Mutations in a nanobody directed at an HI0074 family protein

The target is an HI0074 family nucleotidyltransferase substrate-binding subunit from a Bdellovibrionales bacterium, or possibly one domain of it. The site is a mostly helical surface of charged, polar and nonpolar residues. None of the binders here has been made or assayed, and all structures and effects on binding are predictions.

Target sequence: MAKVSLIEYEKALSTLNESLELYRNSGSGSVEQRAFRDTCIQRFEFCVELAWKVSKKVMGTGSTAPKMVIREMAQNNFIDNPQLWLSFVDARNKSSHTYDEDIAAEVFTVVKMFPQEGVRLLESLKAR

Starting nanobody (VHH): EVQLVESGGGLVQAGGSLRLSCVASGITVGKVALAWYRQPPGNERDWVATIIKRKTFYADSVKGRFTVSRDNAKNTLYLQMNSLEPEDTATYYCWDITNDIWGQGTLVTVSS

Predicted structure:
């Protein structure tokens, strides 16, 4: 069976984690912290897109809607928390509106929850 | 200085109920995003529930049995746990997601 490459997804996770470390180490309320937050949001978007797309390829499903693929990932035991993953998709969909500070803060709350789930998915995919 | 202190853990029989509290200082619980996580013995922390503004979200394993809420007057986050099962045995942590602050946890043991 043809092997699905996980390299791009793994790199995206690593890059997101680097940005989160920069955010955590920056001064509260600083211009740098806002810039790192925006970078984290952008890298999170990329991670979410890769996560469901690579999972779709591993499962061989014809589904084209991200939320349908997420539910199938749960049905196939790639993820334990489909409701949390659906919120990641919702946050990605809101990221084009992060010029609004309230929306940016809301999205970033979800971004902080993602790394553990993203890595768990990566490890589940590697096991197949 | 932000601090979160969990309490209300203990030993309870399967089918029983328990209410956990997370008392906050240095923040206003109504103004931050808050979550409950739990760490079963020998395992990683797992997401349980999140409260953001007026919205609540639950892990499938606890939906219908657990309720997250907050009392702004007492600056306290609650987790009402009903119909407890042995699989709910864990150390429960509250997390101020907005400020990235964790409590030290409270142990819940559910006996069969």
């Amino acid at each position: 069976m043809a092997k699905v490459s996980l390299i791009e997804y793994e790199k995206a996770l690593s890059t997101l984690n680097e940005s989160l470390e920069l955010y955590r180490n920056s001064g509260s309320g600083s211009v740098e912290q806002r810039a790192f937050r925006d970078t984290c949001i952008q890298r999170f978007e990329f991670c979410v897109e890769l996560a469901w797309k690579v999972s779709k390829k591993v499962m061989g499903t014809g589904s084209t809607a991200p939320k349908m693929v997420i539910r199938e990932m749960a049905q196939n035991n790639f993820i334990d928390n489909p409701q949390l993953w659906l919120s990641f998709v919702d946050a990605r969909n809101k990221s084009s509106h992060t010029y609004d500070e309230d929306i940016a803060a809301e999205v970033f709350t979800v971004v902080k929850m993602f790394p553990q789930e993203g890595v768990r998915l990566l490890e589940s995919l590697k096991a197949r | 200085e932000v601090q979160l202190v969990e309490s209300g853990g203990g030993l309870v029989q399967a089918g029983g109920s328990l209410r956990l509290s997370c008392v906050a200082s240095g923040i206003t619980v109504g103004k931050v995003a808050l979550a409950w996580y739990r760490q079963p013995p020998g395992n990683e922390r797992d997401w349980v529930a999140t409260i953001i503004k007026r919205k609540t979200f639950y892990a499938d394993s606890v939906k219908g049995r657990f309720t997250v809420s907050r009392d702004n007057a007492k600056n306290t986050l609650y987790l009402q746990m009903n119909s407890l099962e042995p699989e709910d045995t864990a150390t429960y942590y509250c997390w101020d997601i907005t400020n990235d602050i964790w409590g030290q946890g409270t142990l819940v043991t559910v006996s069969s």

Numbering is sequential along each chain and follows no antibody scheme. All mutations are in the nanobody, and each variant is built on and compared with the best design so far.

The first variant is I52H, in CDR2, where Ile52 only grazes target Thr109. It is predicted to bind better and is carried forward. His52 makes no lasting contact, but nanobody Lys55 is no longer close to target Lys94. Relief of that like-charge repulsion may account for the gain.

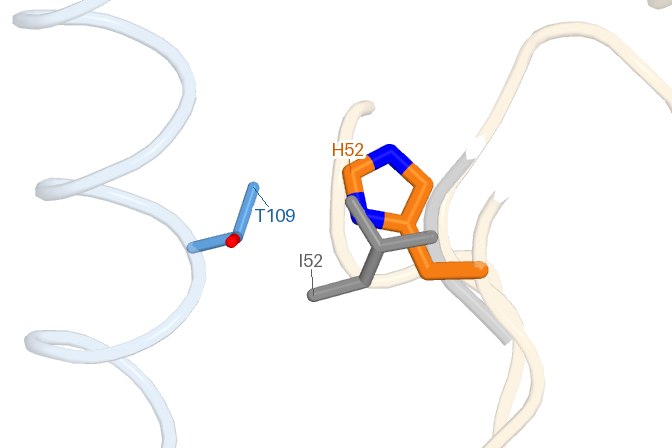
I52H near target Thr109, with the old side chain in gray, the new one in orange and target residues in blue. Each close-up shows one of several predicted models, with close polar atoms joined by dashes; some don't hold up in repeat predictions, and the text doesn't count them.

The next variant pairs A33S in CDR1 with F57T in CDR2. Ala33 rests against target Thr109, while Phe57 has no stable contact. Predicted binding is stronger, and both mutations are kept. Ser33 still meets Thr109, and Thr57 stays out of contact. A small hydroxyl is a plausible partner for threonine, but the contacts neither explain the gain nor show which mutation supplies it.

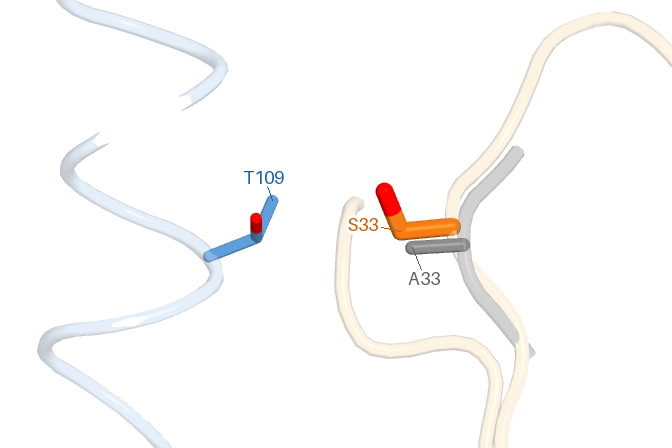
A33S beside target Thr109.

I97R and N99L both alter CDR3. Ile97 packs against target Thr109, Lys112 and Met113 and forms a backbone hydrogen bond to Lys112, which Asn99 merely brushes. The variant is predicted to bind much worse, and no reliable binding mode emerges. One possible cause is the positive charge that arginine brings into a nonpolar contact beside a lysine.

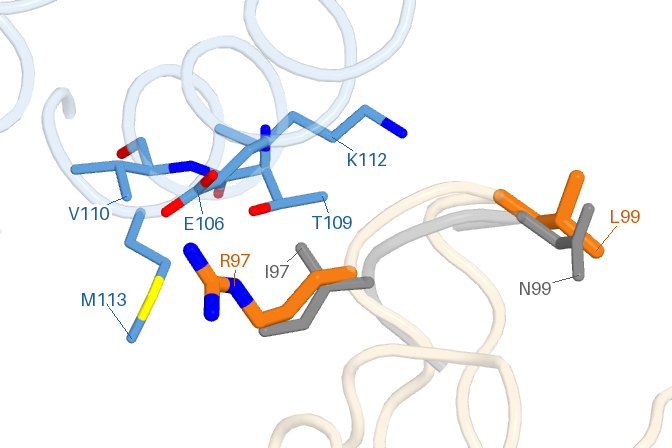
I97R and N99L overlaid on the earlier pose, with target Thr109, Lys112 and Met113.

T50L changes a CDR2 residue at the edge of target Met113, and I97H replaces the isoleucine lying across Thr109, Lys112 and Met113. Together they are predicted to impair binding severely. The complex cannot be modelled with confidence. A polar ring may fit poorly at position 97, or the two mutations may crowd Met113.

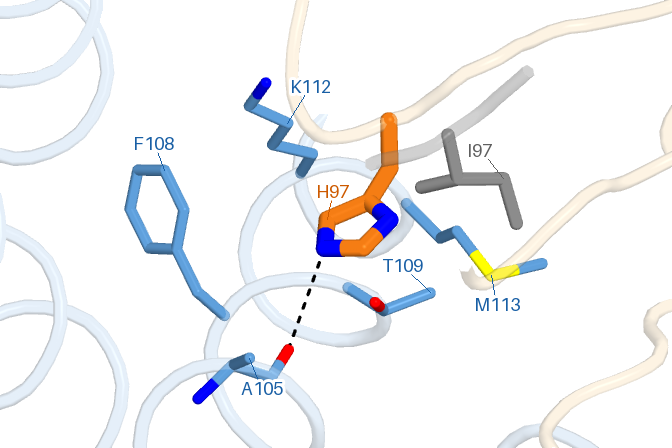
I97H near target Thr109, Lys112 and Met113.

Y58V removes a CDR2 tyrosine that skims target Gln83, and T98Y replaces a CDR3 threonine whose backbone bonds to target Lys112. Predicted binding is far weaker, with no dependable pose. Tyrosine could disturb the loop that presents this bond, although the valine may also contribute.

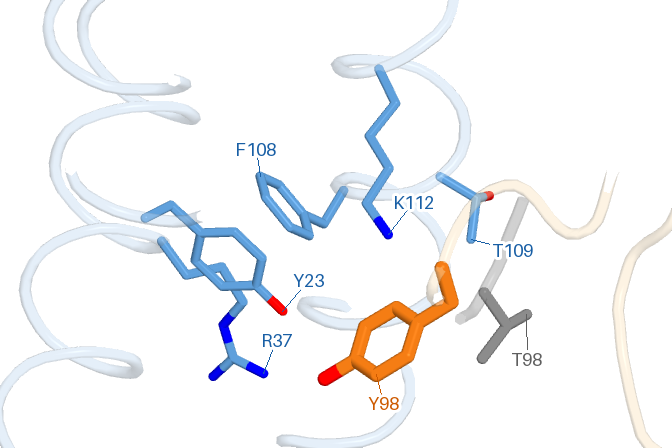
T98Y overlaid on the earlier pose, with target Phe108, Thr109 and Lys112.

Y58S is combined with D100R in CDR3. Tyr58 has only its light contact with target Gln83, and Asp100 lies just within reach of target Arg24 and Lys112. This variant is predicted to bind much more weakly, and its placement is uncertain. Reversing a negative charge near two basic residues probably creates repulsion, though the loss of Tyr58 cannot be discounted.

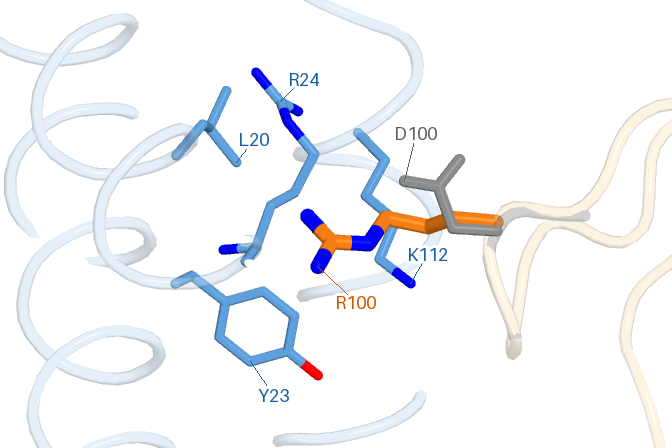
D100R overlaid on the earlier pose, with target Arg24 and Lys112.

T50K and D100Y replace two marginal contacts, those of Thr50 with target Met113 and of Asp100 with target Arg24 and Lys112. The pair is predicted to impair binding greatly, leaving no credible model of the complex. Adding a positive charge beside methionine and removing a negative one near basic residues could each be costly.

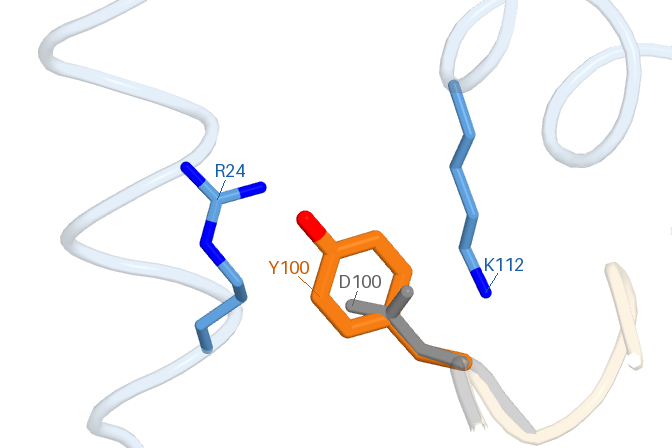
D100Y overlaid on the earlier pose, with target Arg24 and Lys112.

S33I and T98G change the serine against target Thr109 and the threonine bonded through its backbone to target Lys112. The variant is predicted to bind far worse. Both contacts survive and nanobody His52 reaches target Glu106, but framework Trp47 loses target Met113. Glycine may loosen CDR3, or the larger isoleucine may nudge the nanobody out of position.

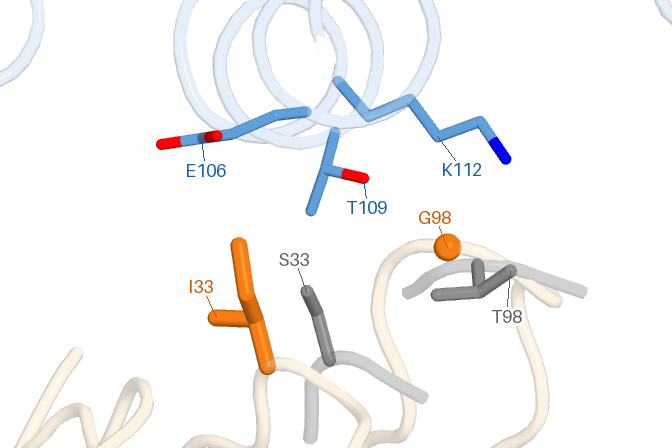
T98G and S33I with target Glu106, Thr109 and Lys112.

I97V removes one carbon from the side chain spanning target Thr109, Lys112 and Met113. Predicted binding is about the same, and Ile97 is retained. Valine keeps Thr109, Lys112 and the backbone bond but falls short of Met113. Nanobody Tyr37 now packs against that methionine, and His52 against target Glu106. Valine shares the nonpolar, beta-branched shape of isoleucine, which probably explains why it is tolerated.

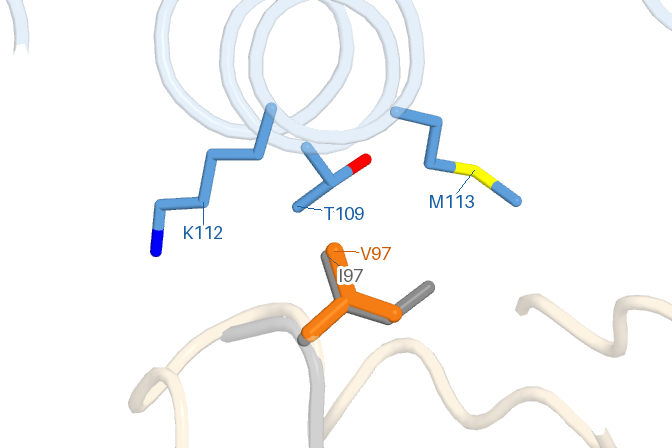
I97V with target Thr109, Lys112 and Met113.

S33H enlarges the residue facing target Thr109, while Y58F removes the hydroxyl from the ring grazing target Gln83. Predicted binding is essentially unchanged, and neither mutation is adopted. His33 hydrogen-bonds to Thr109 and packs against it and Glu106, Phe58 still grazes Gln83, and nanobody Tyr37 meets target Met113. Position 33 appears to have room for a polar ring, but the extra contacts bring no net benefit.

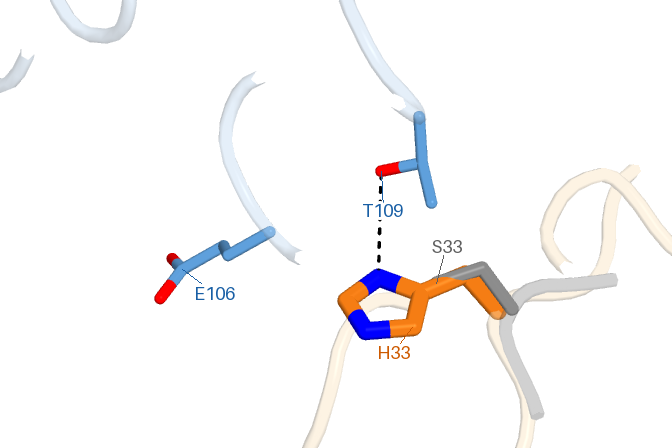
S33H with target Glu106 and Thr109.

T98P alone replaces the threonine whose backbone bonds to target Lys112. It is predicted to bind much more weakly. The bond persists, but the nanobody shifts and its Trp47 loses target Met113, as in the variant containing T98G. Threonine may hold CDR3 in a shape that seats the rest of the interface, so preserving the bond alone is not enough.

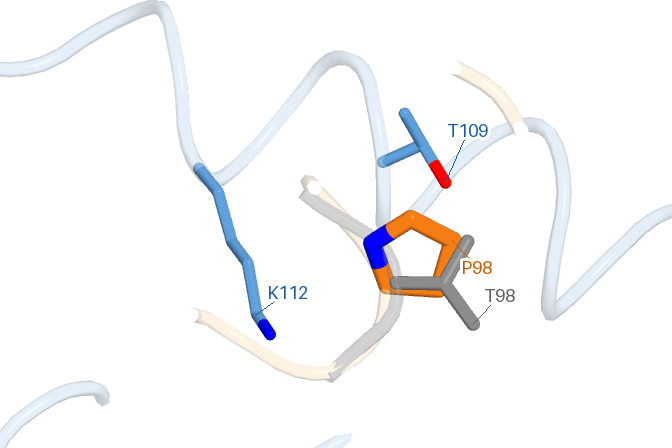
T98P with target Thr109 and Lys112.

A59G trims a CDR2 residue that brushes target Asn81, and I97L moves the branch point of the side chain on target Thr109, Lys112 and Met113. The variant is predicted to bind worse. Gly59 has no stable contact, and Leu97 keeps the backbone bond but stops packing against Lys112. New contacts from nanobody Trp47 to target Gln83 and from His52 to target Glu106 do not compensate. Leucine may fit less well than a beta-branched residue, or glycine may loosen CDR2.

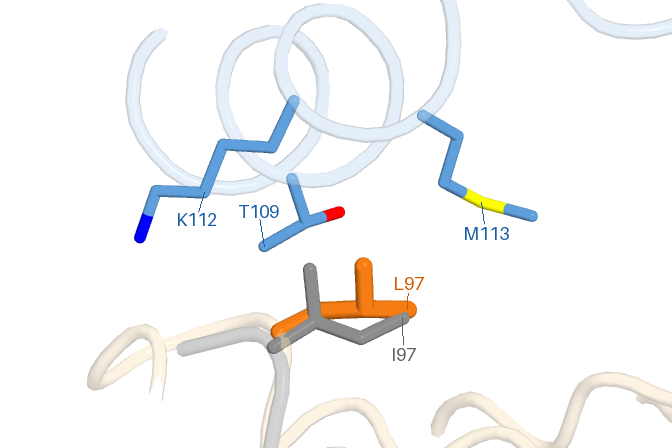
I97L with target Thr109, Lys112 and Met113.

I97N puts an amide of similar size in place of the isoleucine on target Thr109, Lys112 and Met113. Predicted binding is much weaker. Asn97 adds hydrogen bonds to Lys112 and the Thr109 backbone but packs only against Thr109. Nanobody Trp95 also loses Lys112, while Asp60 gains target Pro82. Polar bonds seem a poor substitute for nonpolar cover over the methionine and the lysine's hydrocarbon chain.

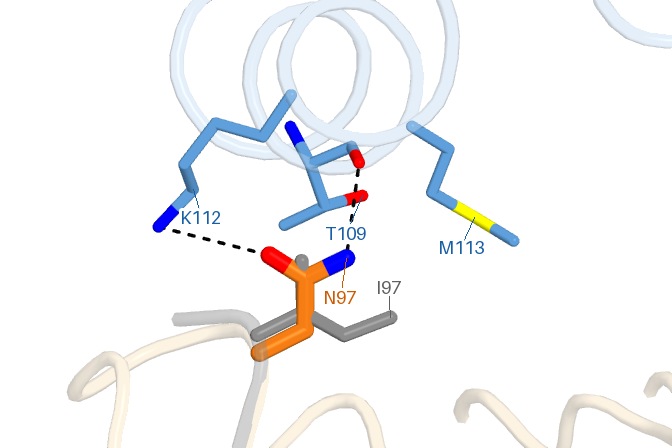
I97N with target Thr109, Lys112 and Met113.

T50F and I97F introduce aromatic rings where Thr50 skims target Met113 and Ile97 covers Thr109, Lys112 and Met113. The result is predicted to bind far worse, with no convincing pose. Two rings may be too bulky here, however nonpolar they are.

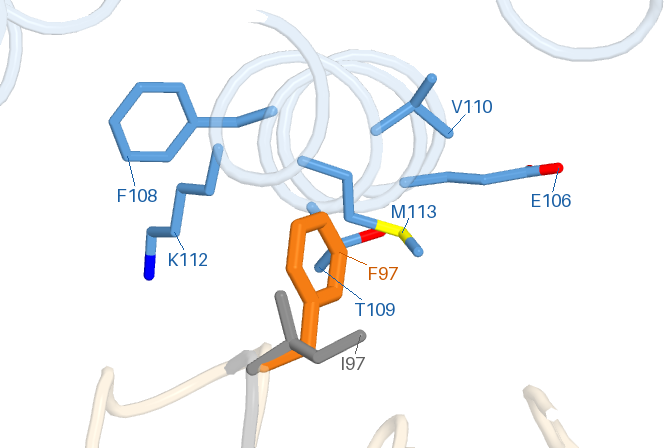
I97F overlaid on the earlier pose, with target Thr109, Lys112 and Met113.

G30S changes a CDR1 glycine that has no regular contact with the target. Predicted binding stays much as it was, and the mutation is not kept. Ser30 also remains clear of the target, which probably explains the result, although nanobody Asp60 picks up target Pro82.

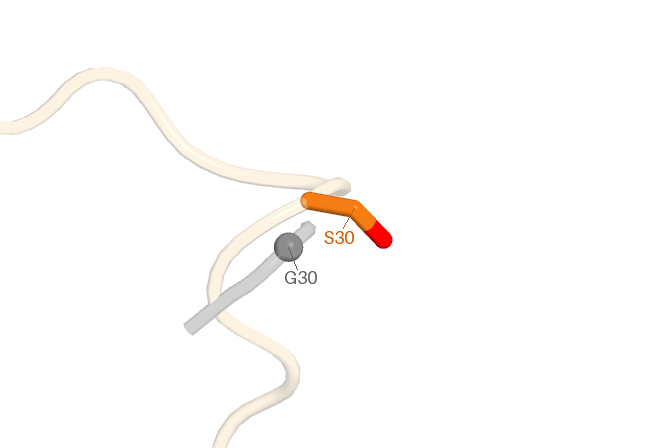
G30S, with no target residue close enough to be drawn.

I97R is now made on its own, again replacing the contacts of isoleucine with target Thr109, Lys112 and Met113. It is predicted to impair binding severely, and no trustworthy pose is found. Arginine is thus sufficient for a large loss without N99L, probably through its length and its charge beside Lys112.

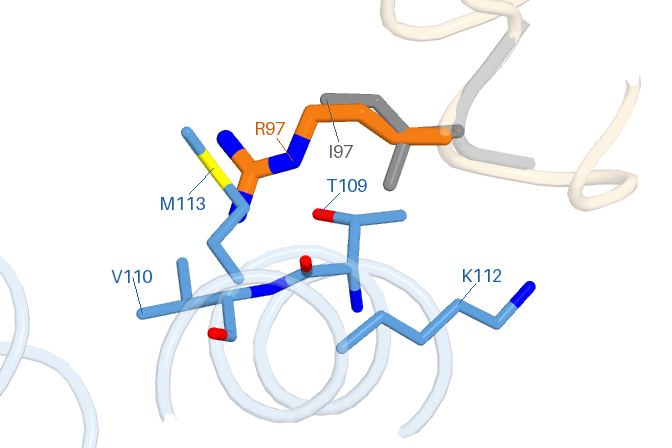
I97R overlaid on the earlier pose, with target Thr109, Lys112 and Met113.

T28D in CDR1 and H52M in CDR2 replace two residues that lack stable target contacts in the best design so far. The variant is predicted to bind more tightly, and both mutations are carried forward. Asp28 stays out of contact, whereas Met52 packs against target Glu106 and Thr109. Nanobody Ser33 gains a hydrogen bond to Thr109, and Tyr37 and Trp47 gain packing against target Met113 and Gln83, respectively. A flexible, unbranched methionine plausibly fills space along the helix, but its effect is not separated from that of T28D.

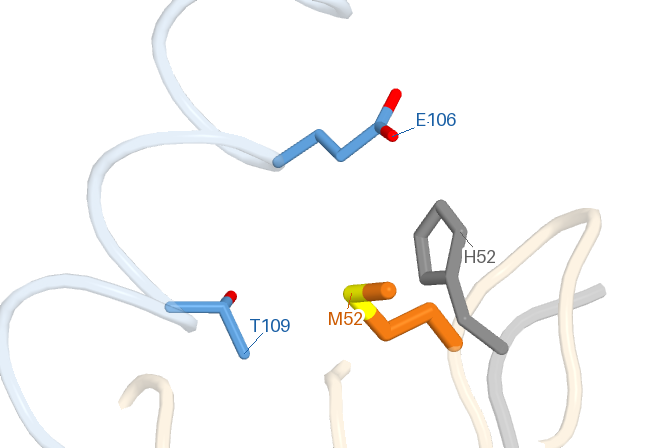
H52M with target Glu106 and Thr109.

R54H replaces a CDR2 arginine that forms a salt bridge with target Asp102, and D100P replaces the aspartate near target Arg24 and Lys112. Predicted binding is far weaker, and the pose is unresolved. Both mutations remove a charge complementary to the target, and proline may also distort CDR3.

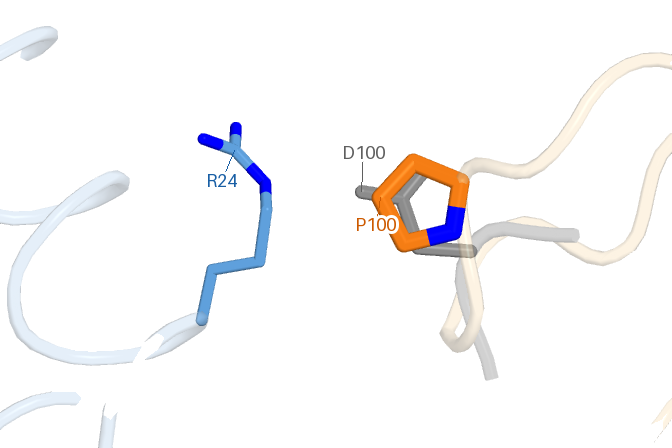
D100P overlaid on the earlier pose, with target Arg24.

R54G and I97V shorten the arginine paired with target Asp102 and the isoleucine on target Thr109, Lys112 and Met113. Predicted binding is about the same, so neither is adopted. Gly54 gives up the salt bridge, and Val97 again loses only Met113. The bridge therefore seems dispensable, perhaps because nanobody Lys53 can also pair with Asp102. This suggests, without proving it, that D100P is the main problem in the preceding variant.

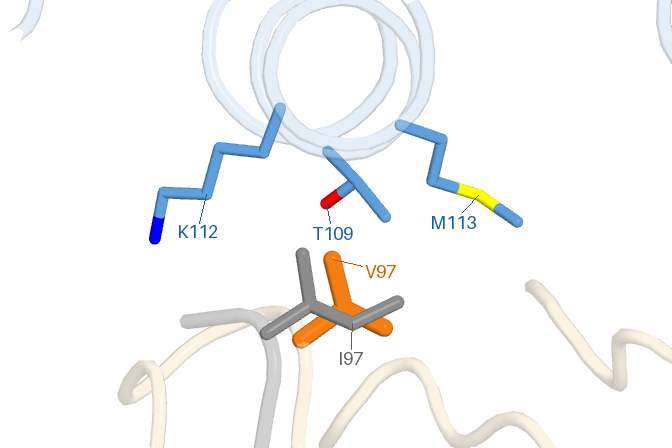
I97V with target Thr109, Lys112 and Met113.

The best design overall carries T28D, A33S, F57T and Met52, reached through I52H and then H52M. It is predicted to bind far better than the starting nanobody, and its interface is modelled with confidence.

Final nanobody: EVQLVESGGGLVQAGGSLRLSCVASGIDVGKVSLAWYRQPPGNERDWVATIMKRKTTYADSVKGRFTVSRDNAKNTLYLQMNSLEPEDTATYYCWDITNDIWGQGTLVTVSS

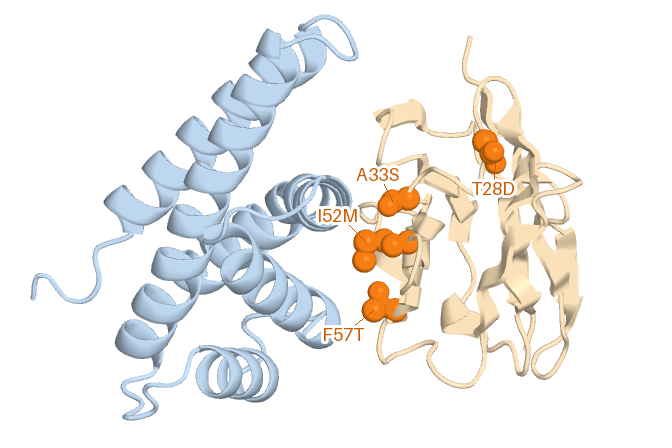
The final complex, with the target in pale blue, the nanobody in pale orange and side chains that differ from the start as orange spheres.

The predictions favor a binder that covers target Thr109, Lys112 and Met113 with closely fitting, mostly nonpolar side chains. Nanobody position 97 is central and does best with isoleucine or valine. Asparagine and arginine should be avoided there, and leucine, histidine and phenylalanine fare poorly in the combinations tried. Threonine is favored at 98, which shares with 97 the backbone bonding to target Lys112, and proline is disfavored. Along the same target helix, the best design uses a small polar Ser33 and a flexible Met52 to meet Thr109, with Met52 also reaching Glu106.

Around this core, nanobody Tyr37, Trp47, Thr50 and Trp95 pack against target Met113, and Trp47 extends to Asn81, Gln83 and Leu84. Framework Glu44 and Asp46 pair with target Arg120, and the Arg45 backbone bonds to target Gln116 and Arg120. Apart from Thr50, these residues are never varied, so their importance is inferred from contacts alone. Nanobody Lys53 and Arg54 pair with target Asp102, although Arg54 appears replaceable. The predictions also favor keeping the small Thr50 and the acidic Asp100, since every variant that replaces either is predicted to bind far worse, though always alongside a second mutation. Extra hydrogen bonds or bulk are not favored when they cost the fit over target Lys112 and Met113.